Student: The target is a helix-turn-helix protein from Betaproteobacteria, possibly just one domain of it: MTPLRIARKQKNLTQKALAQVVGVSQAHISMVESGSERASAQLAEKLVEVIGRKLITEEQVLYPERYQND

The starting binder is a nanobody, numbered sequentially along its chain: QVQLVESGGGLAQAGGSLRLSCAASGRISSSFMVAWFRQPPGKEREFVAAGRLGGGSTYYADSVKGRFTISRDNAKNTVYLQMNSLKPEDTAVYYCAAWDVDDTRPSGGLVYWGQGTQVTVSS

Here is the predicted structure of the unmutated complex.
């Protein structure tokens, strides 16, 4: 699991709700969470604001491969 | 623990205005994000607006941007949704939800929900 998916689930936020709040498609959130697409810097900032900077950092959103969970 | 109570719903005519309140009680703080969602008849719940109790960025669904405004009264731990230029498609049950962005507990998140207030907009 990517750090973003873990942090979102800890807040009990759906991909749909999170996507709506930050102003992107649910599909885009899904692809960022899976690592299929990289978030923009602007999206990363919004995501950490909404989820909480104590749970997730912008680096964890932008570069999930550096924080891989086995 | 946090309790949320919505109020201010009712019947409005198209073009009219309503102001919803979400009063929070309990262990709530400025680190809480408060969001409004709505569920139109026969449809899934959808996002409307969000903002921090302590201030900062606000977020709006495209369908309400420019017509609805979120605001806060920190002394009362209350978030308002000012709804102007109402349309029949704004008819829904409106819910407030809140979560502490500083909470790191792994218990599946502490998202608190109100019980909802009905808004009906006649044409």
């Amino acid at each position: 699991m990517t750090p973003l998916r873990i942090a979102r689930k800890q807040k009990n936020l759906t991909q749909k709700a999170l996507a709506q709040v930050v102003g992107v498609s649910q599909a885009h959130i899904s692809m960022v969470e899976s690592g299929s697409e990289r978030a923009s810097a602007q999206l990363a900032e919004k995501l950490v604001e909404v989820i909480g900077r104590k749970l997730i950092t912008e680096e964890q959103v932008l570069y999930p491969e550096r924080y891989q969970n086995d | 623990q946090v309790q949320l109570v919505e109020s201010g719903g009712g019947l409005a005519q198209a073009g009219g205005s309503l102001r919803l309140s979400c009063a929070a009680s309990g262990r709530i703080s400025s680190s809480f994000m408060v969001a409004w969602f709505r569920q139109p008849p026969g449809k899934e719940r959808e996002f409307v607006a969000a903002g921090r109790l302590g201030g900062g960025s606000t977020y709006y669904a495209d369908s309400v941007k420019g017509r609805f405004t979120i605001s806060r009264d920190n002394a009362k731990n209350t978030v308002y949704l000012q709804m102007n230029s109402l349309k029949p498609e704004d008819t829904a049950v409106y819910y407030c939800a809140a979560w502490d962005v500083d909470d790191t507990r792994p218990s599946g998140g502490l998202v608190y929900w109100g019980q909802g207030t009905q808004v009906t907009v006649s044409s």

Where do they meet?

Tutor: The site spans the target's Lys9 to Val21 and Lys46 to Leu55, mixing helices and loops. In the binder's framework, Glu44 forms a salt bridge with target Lys16, and Phe47 lies against target Gln20 and Val21. CDR2 meets target Glu49, while CDR3 reaches target Gln10, Lys11, Leu13, Val50, Lys54 and Leu55. These structures and outcomes are model predictions, so experiments might show something different.

Student: Each trial makes replacements in the reference, the best binder so far. What about aspartate 103 to glutamate with proline 106 to serine, in CDR3?

Tutor: Predicted binding is essentially unchanged, so neither is kept. Residue 103 hydrogen-bonds to target Lys11 through its backbone, which glutamate can do equally well. Residue 106 only grazes target Gln10 either way.

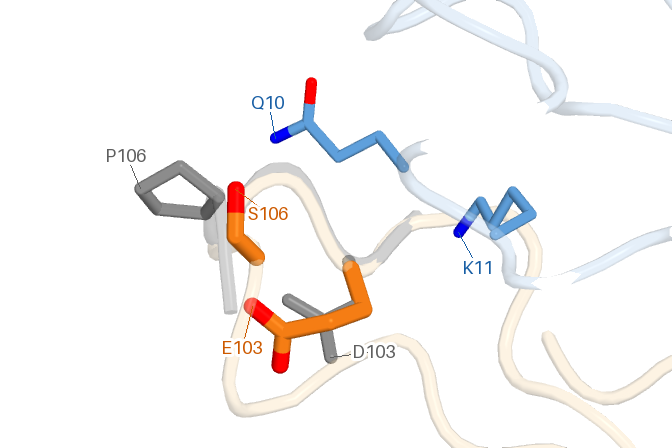
Aspartate 103 to glutamate and proline 106 to serine near target Gln10 and Lys11, with old side chains gray, new ones orange and target residues blue. Here and below, any dashes link polar atoms that lie close in one sampled model; a bond that most other predictions lack is treated as absent in the text.

Student: And aspartate 102 to phenylalanine with threonine 104 to leucine?

Tutor: That is expected to reduce affinity sharply. Both original residues rest against target Lys54, and Thr104 also against Leu55. The variant has no reliable placement; bulky hydrophobic groups may suit this charged spot poorly.

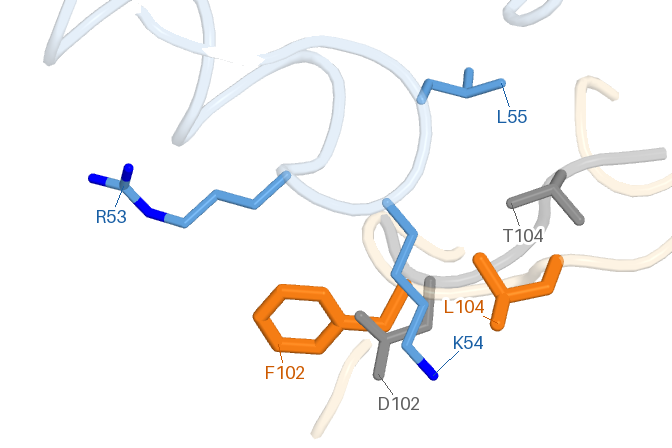
Aspartate 102 to phenylalanine and threonine 104 to leucine, laid onto the earlier pose, beside target Arg53, Lys54 and Leu55.

Student: What does leucine 110 to proline do?

Tutor: It underperforms in silico. Leu110 has no consistent target contact, yet the variant's docking becomes uncertain. Contacts don't explain this, though proline could constrain CDR3 unhelpfully.

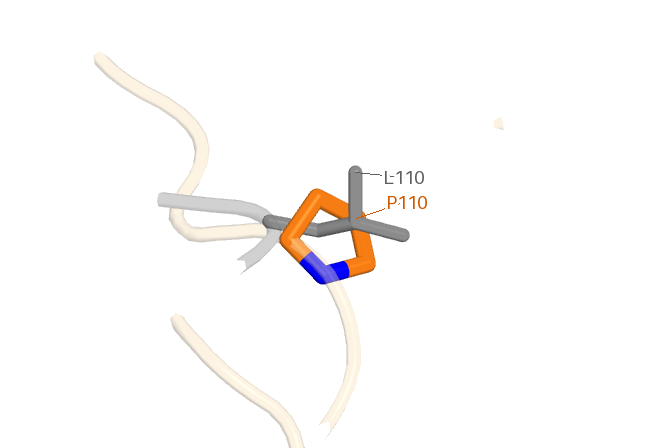
Leucine 110 to proline, with no target residue close enough to draw.

Student: How about glycine 108 to threonine?

Tutor: It performs about the same in silico and is set aside. Gly108 merely brushes target Gln10, and threonine finds no regular partner, so little is at stake.

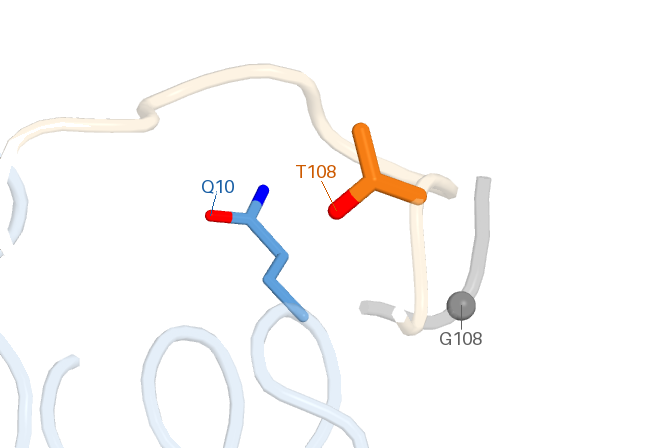
Glycine 108 to threonine near target Gln10, with the old binder laid onto the new pose.

Student: And proline 106 to arginine with glycine 108 to proline?

Tutor: Expected affinity holds level, and the starting binder remains the reference. Residue 106 still skims target Gln10, and Pro108 only lightly meets target Lys9, Gln10 and Asn12.

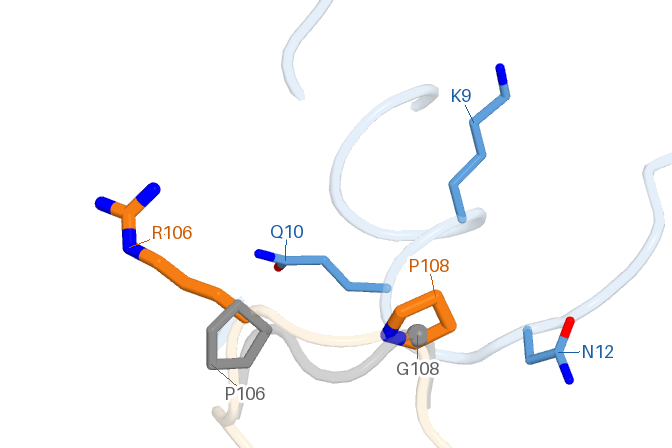
Proline 106 to arginine and glycine 108 to proline near target Lys9, Gln10 and Asn12.

Student: What about tyrosine 59 to phenylalanine, in CDR2, with glycine 108 to proline?

Tutor: The pair is predicted to boost binding and becomes the reference. Tyr59 lies against target Val21, Lys46 and Val50 and hydrogen-bonds to Glu49. Phenylalanine gives up that bond but packs against all of them. A nonpolar ring may suit the valines better, although Pro108, without a stable contact, could contribute through loop shape.

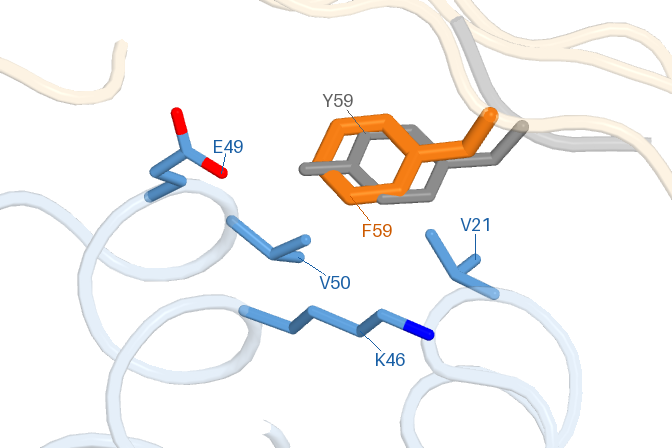
Tyrosine 59 to phenylalanine among target Val21, Lys46, Glu49 and Val50.

Student: Suppose we take phenylalanine 59 to tyrosine, arginine 105 to tyrosine and glycine 109 to serine?

Tutor: Together they underperform in silico. Tyr59 regains the bond to target Glu49 but leaves Val21. The backbone hydrogen bonds from binder residues 104 and 105 to target Gln10 disappear, and Ser109 has no lasting contact. Either region could be responsible.

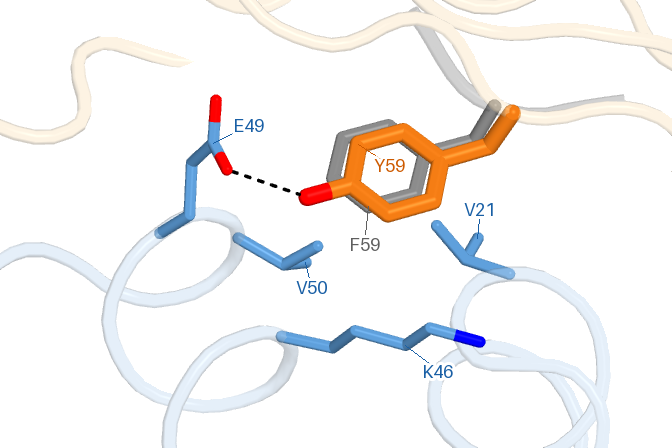
Phenylalanine 59 to tyrosine among target Val21, Lys46, Glu49 and Val50.

Student: What about aspartate 102 to histidine alone?

Tutor: It is expected to reduce affinity. Histidine still rests against target Lys54, so the likely cost is losing a negative charge beside the positive lysine.

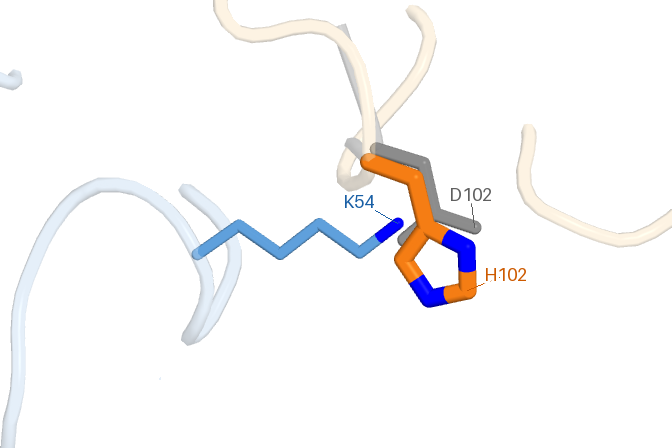
Aspartate 102 to histidine beside target Lys54.

Student: And glycine 109 to serine alone?

Tutor: Predicted binding hardly moves, so it isn't kept. Where glycine grazes target Asn12, serine makes a backbone-to-backbone hydrogen bond with target Gln10 and leans on Lys11. New contacts need not bring a net gain.

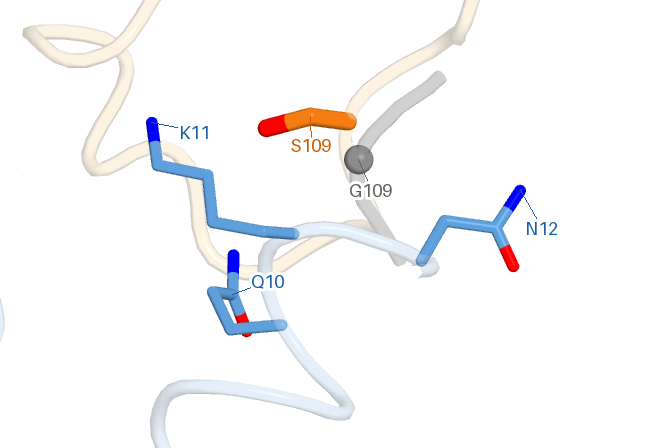
Glycine 109 to serine near target Gln10, Lys11 and Asn12.

Student: How do alanine 50 to phenylalanine, phenylalanine 59 to tryptophan and aspartate 102 to lysine fare?

Tutor: They are predicted to diminish binding, and the pose is unreliable. Binder Ala50, in CDR2, has no steady contact to begin with. Larger rings might crowd the patch Phe59 occupies, and Lys102 might repel target Lys54, but the effects can't be separated.

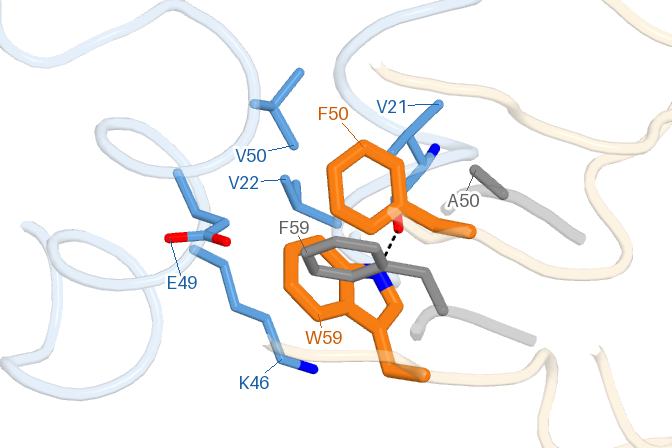
Alanine 50 to phenylalanine and phenylalanine 59 to tryptophan near target Val21, Lys46, Glu49 and Val50.

Student: And phenylalanine 59 to leucine, tryptophan 99 to tyrosine and proline 108 to histidine?

Tutor: This set underperforms in silico, with no dependable docking. Trp99 normally covers target Leu13 and hydrogen-bonds to the backbone of target Val50. Smaller side chains at 59 and 99 may fill their hydrophobic patches less well; Pro108 has no firm contact to lose.

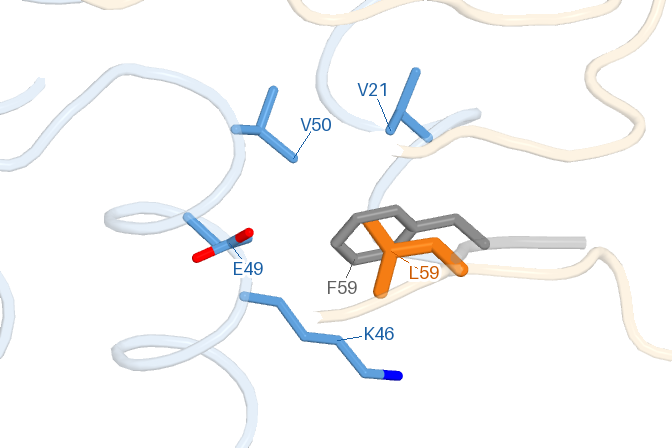
Phenylalanine 59 to leucine among target Val21, Lys46, Glu49 and Val50.

Student: What about methionine 33 to serine, in CDR1, with valine 101 to histidine and proline 106 to threonine?

Tutor: A large reduction in affinity is expected, and the placement is uncertain. All the original residues touch lightly: Met33 at target Glu49 and Val50, Val101 at Lys11 and Glu49 through Gly52, and Pro106 at Gln10. Histidine may be too bulky there, but that is a guess.

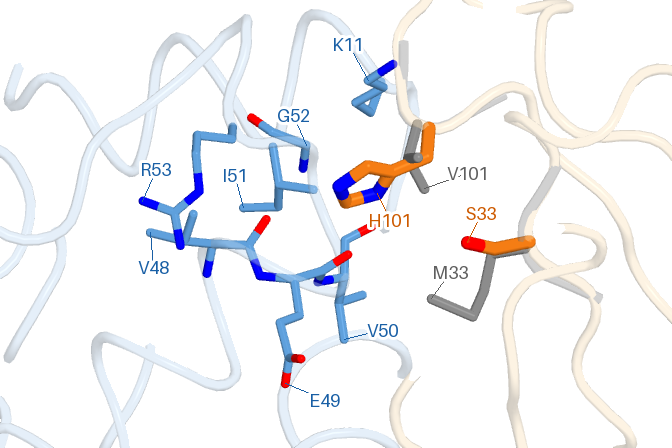
Methionine 33 to serine and valine 101 to histidine, laid onto the earlier pose, near target Lys11 and Val48 through Arg53.

Student: And aspartate 100 to serine with arginine 105 to threonine?

Tutor: They are predicted to diminish binding. Ser100 keeps the backbone bond to target Lys11, but Thr105 loses the one to Gln10. Binder Phe47 and Asp103 also lose their bonds to target Gln20 and Lys11, and Asp102 leaves target Lys54, suggesting a wider shift.

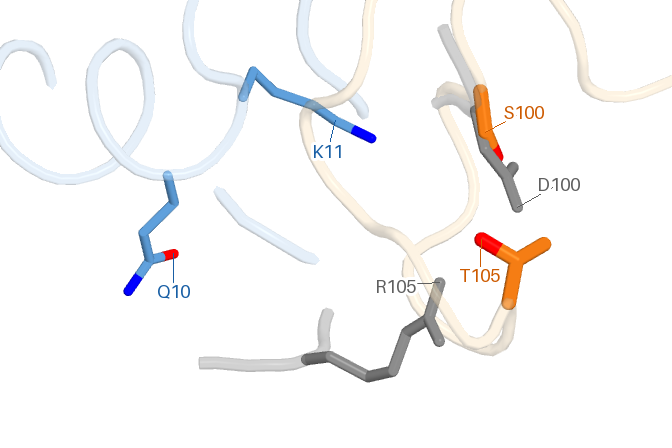
Aspartate 100 to serine and arginine 105 to threonine near target Gln10 and Lys11.

Student: What happens with valine 101 to threonine, serine 107 to tyrosine and glycine 109 to serine?

Tutor: This combination is expected to enhance affinity greatly, and it becomes the reference. Thr101 settles against target Ile51, which valine only brushes. Ser109 bonds backbone to backbone with target Gln10, and binder Asp102 gains a salt bridge to target Lys54. Residue 107 still just skims Gln10. Since Ser109 alone is neutral, the gain probably needs one or both of the others.

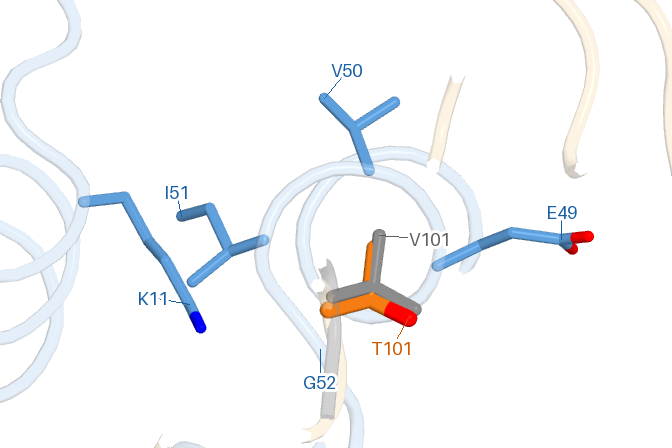
Valine 101 to threonine near target Lys11 and Glu49 through Gly52.

Student: And tryptophan 99 to leucine with threonine 101 to glutamine?

Tutor: The variant underperforms in silico. Leu99 scarcely reaches target Leu13 and loses the bond to Val50. Gln101 trades packing on target Ile51 for hydrogen bonds to Lys11 and the backbone of Glu49 and Val50. Binder Pro108 and Ser109 gain packing, while Phe59 leaves target Lys46. The additions apparently don't repay the losses.

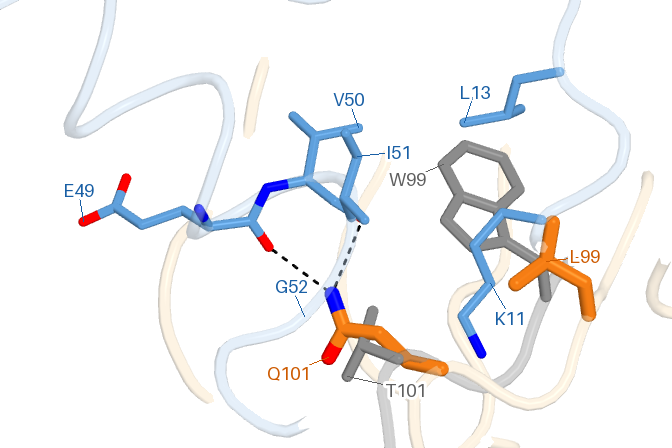
Tryptophan 99 to leucine and threonine 101 to glutamine near target Lys11, Leu13, Val50 and Ile51.

Student: What does leucine 110 to proline do in this reference?

Tutor: Here it is predicted to boost binding, and it is carried forward. Proline adds only a faint touch on target Asn12, hardly an explanation. The same replacement underperforms in the starting binder, so its rigidity may suit only the altered loop.

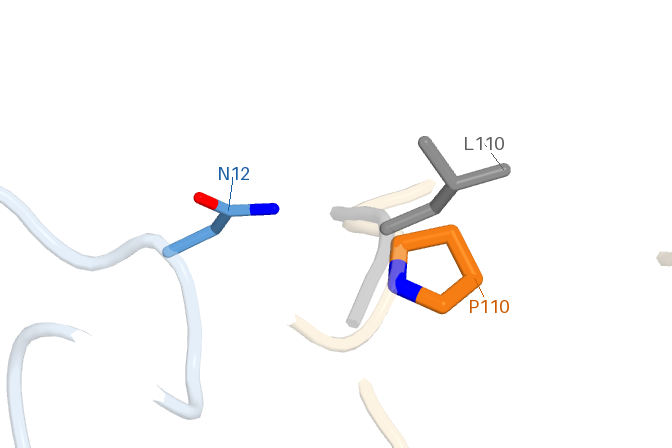
Leucine 110 to proline near target Asn12.

Student: How about threonine 101 to asparagine with tyrosine 107 to arginine?

Tutor: Predicted binding diminishes steeply. Asn101 leaves target Ile51 for Gly52, bonding to Lys11 and the Glu49 backbone. Binder Ser57 loses its hydrogen bonds to target Glu49, and binder Val111 leaves target Asn12. Residue 107 stays marginal at target Gln10, though its new charge could matter.

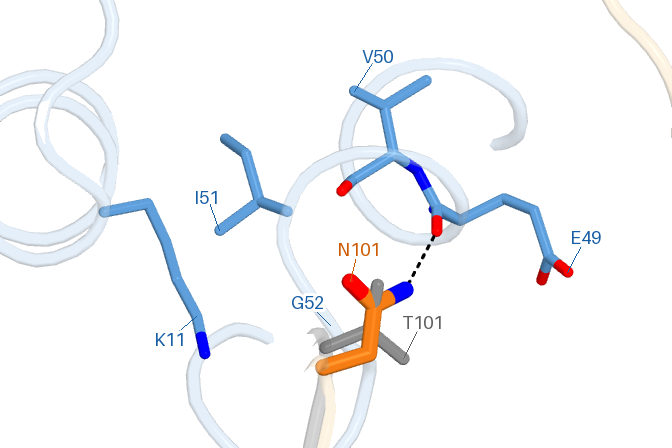
Threonine 101 to asparagine near target Lys11 and Glu49 through Gly52.

Student: And threonine 101 to valine with threonine 104 to serine?

Tutor: They are expected to reduce affinity. Val101 only grazes target Ile51, and Ser104 keeps target Lys54 but loses Leu55 and the backbone bond to Gln10. Binder Trp99 gains contact with target Lys11, but Asp102 loses its salt bridge. Both threonines may help seat the loop.

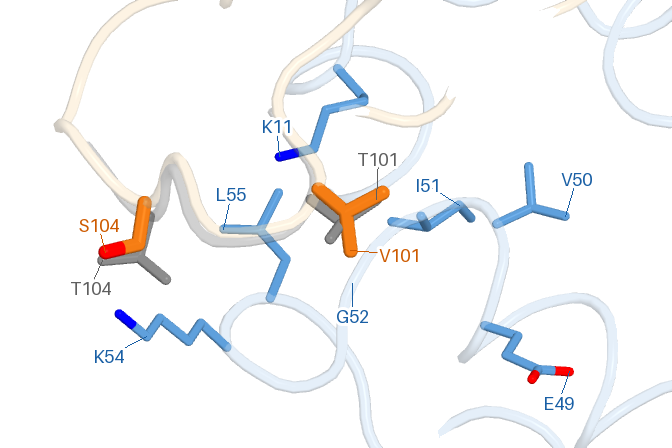
Threonine 101 to valine and threonine 104 to serine near target Ile51, Lys54 and Leu55.

Student: Which design comes out best overall?

Tutor: The one carrying Phe59, Thr101, Tyr107, Pro108, Ser109 and Pro110. It far outperforms the start in silico, with a confidently predicted interface: QVQLVESGGGLAQAGGSLRLSCAASGRISSSFMVAWFRQPPGKEREFVAAGRLGGGSTFYADSVKGRFTISRDNAKNTVYLQMNSLKPEDTAVYYCAAWDTDDTRPYPSPVYWGQGTQVTVSS

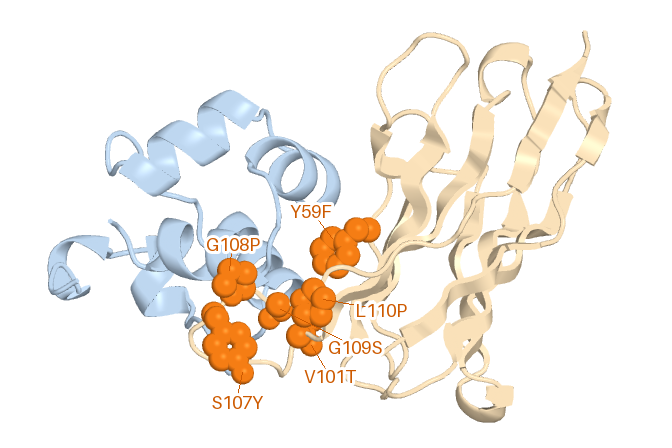
The final complex, with the target pale blue, the binder pale orange and side chains that differ from the start as orange spheres.

Student: So what does this target want from a binder?

Tutor: The predictions favor aromatic residues on its hydrophobic patches: Phe59 against target Val21 and Val50, and Trp99 on Leu13. They favor opposite charges facing its charged residues, with binder Asp102 at Lys54, Glu44 at Lys16 and Arg52 at Glu49, though only Asp102 is probed. Compact threonines suit positions 101 and 104, against target Ile51 and Leu55.

CDR3 should keep its backbone hydrogen bonds to target Gln10, Lys11 and Asn12, while Phe47 and Ser57 hold target Gln20 and Glu49. The predictions argue against removing the charge at 102 and, less certainly because those replacements come in groups, against shrinking Trp99, resizing Phe59 or enlarging Thr101. Proline at 110 is favored only in the remodelled loop.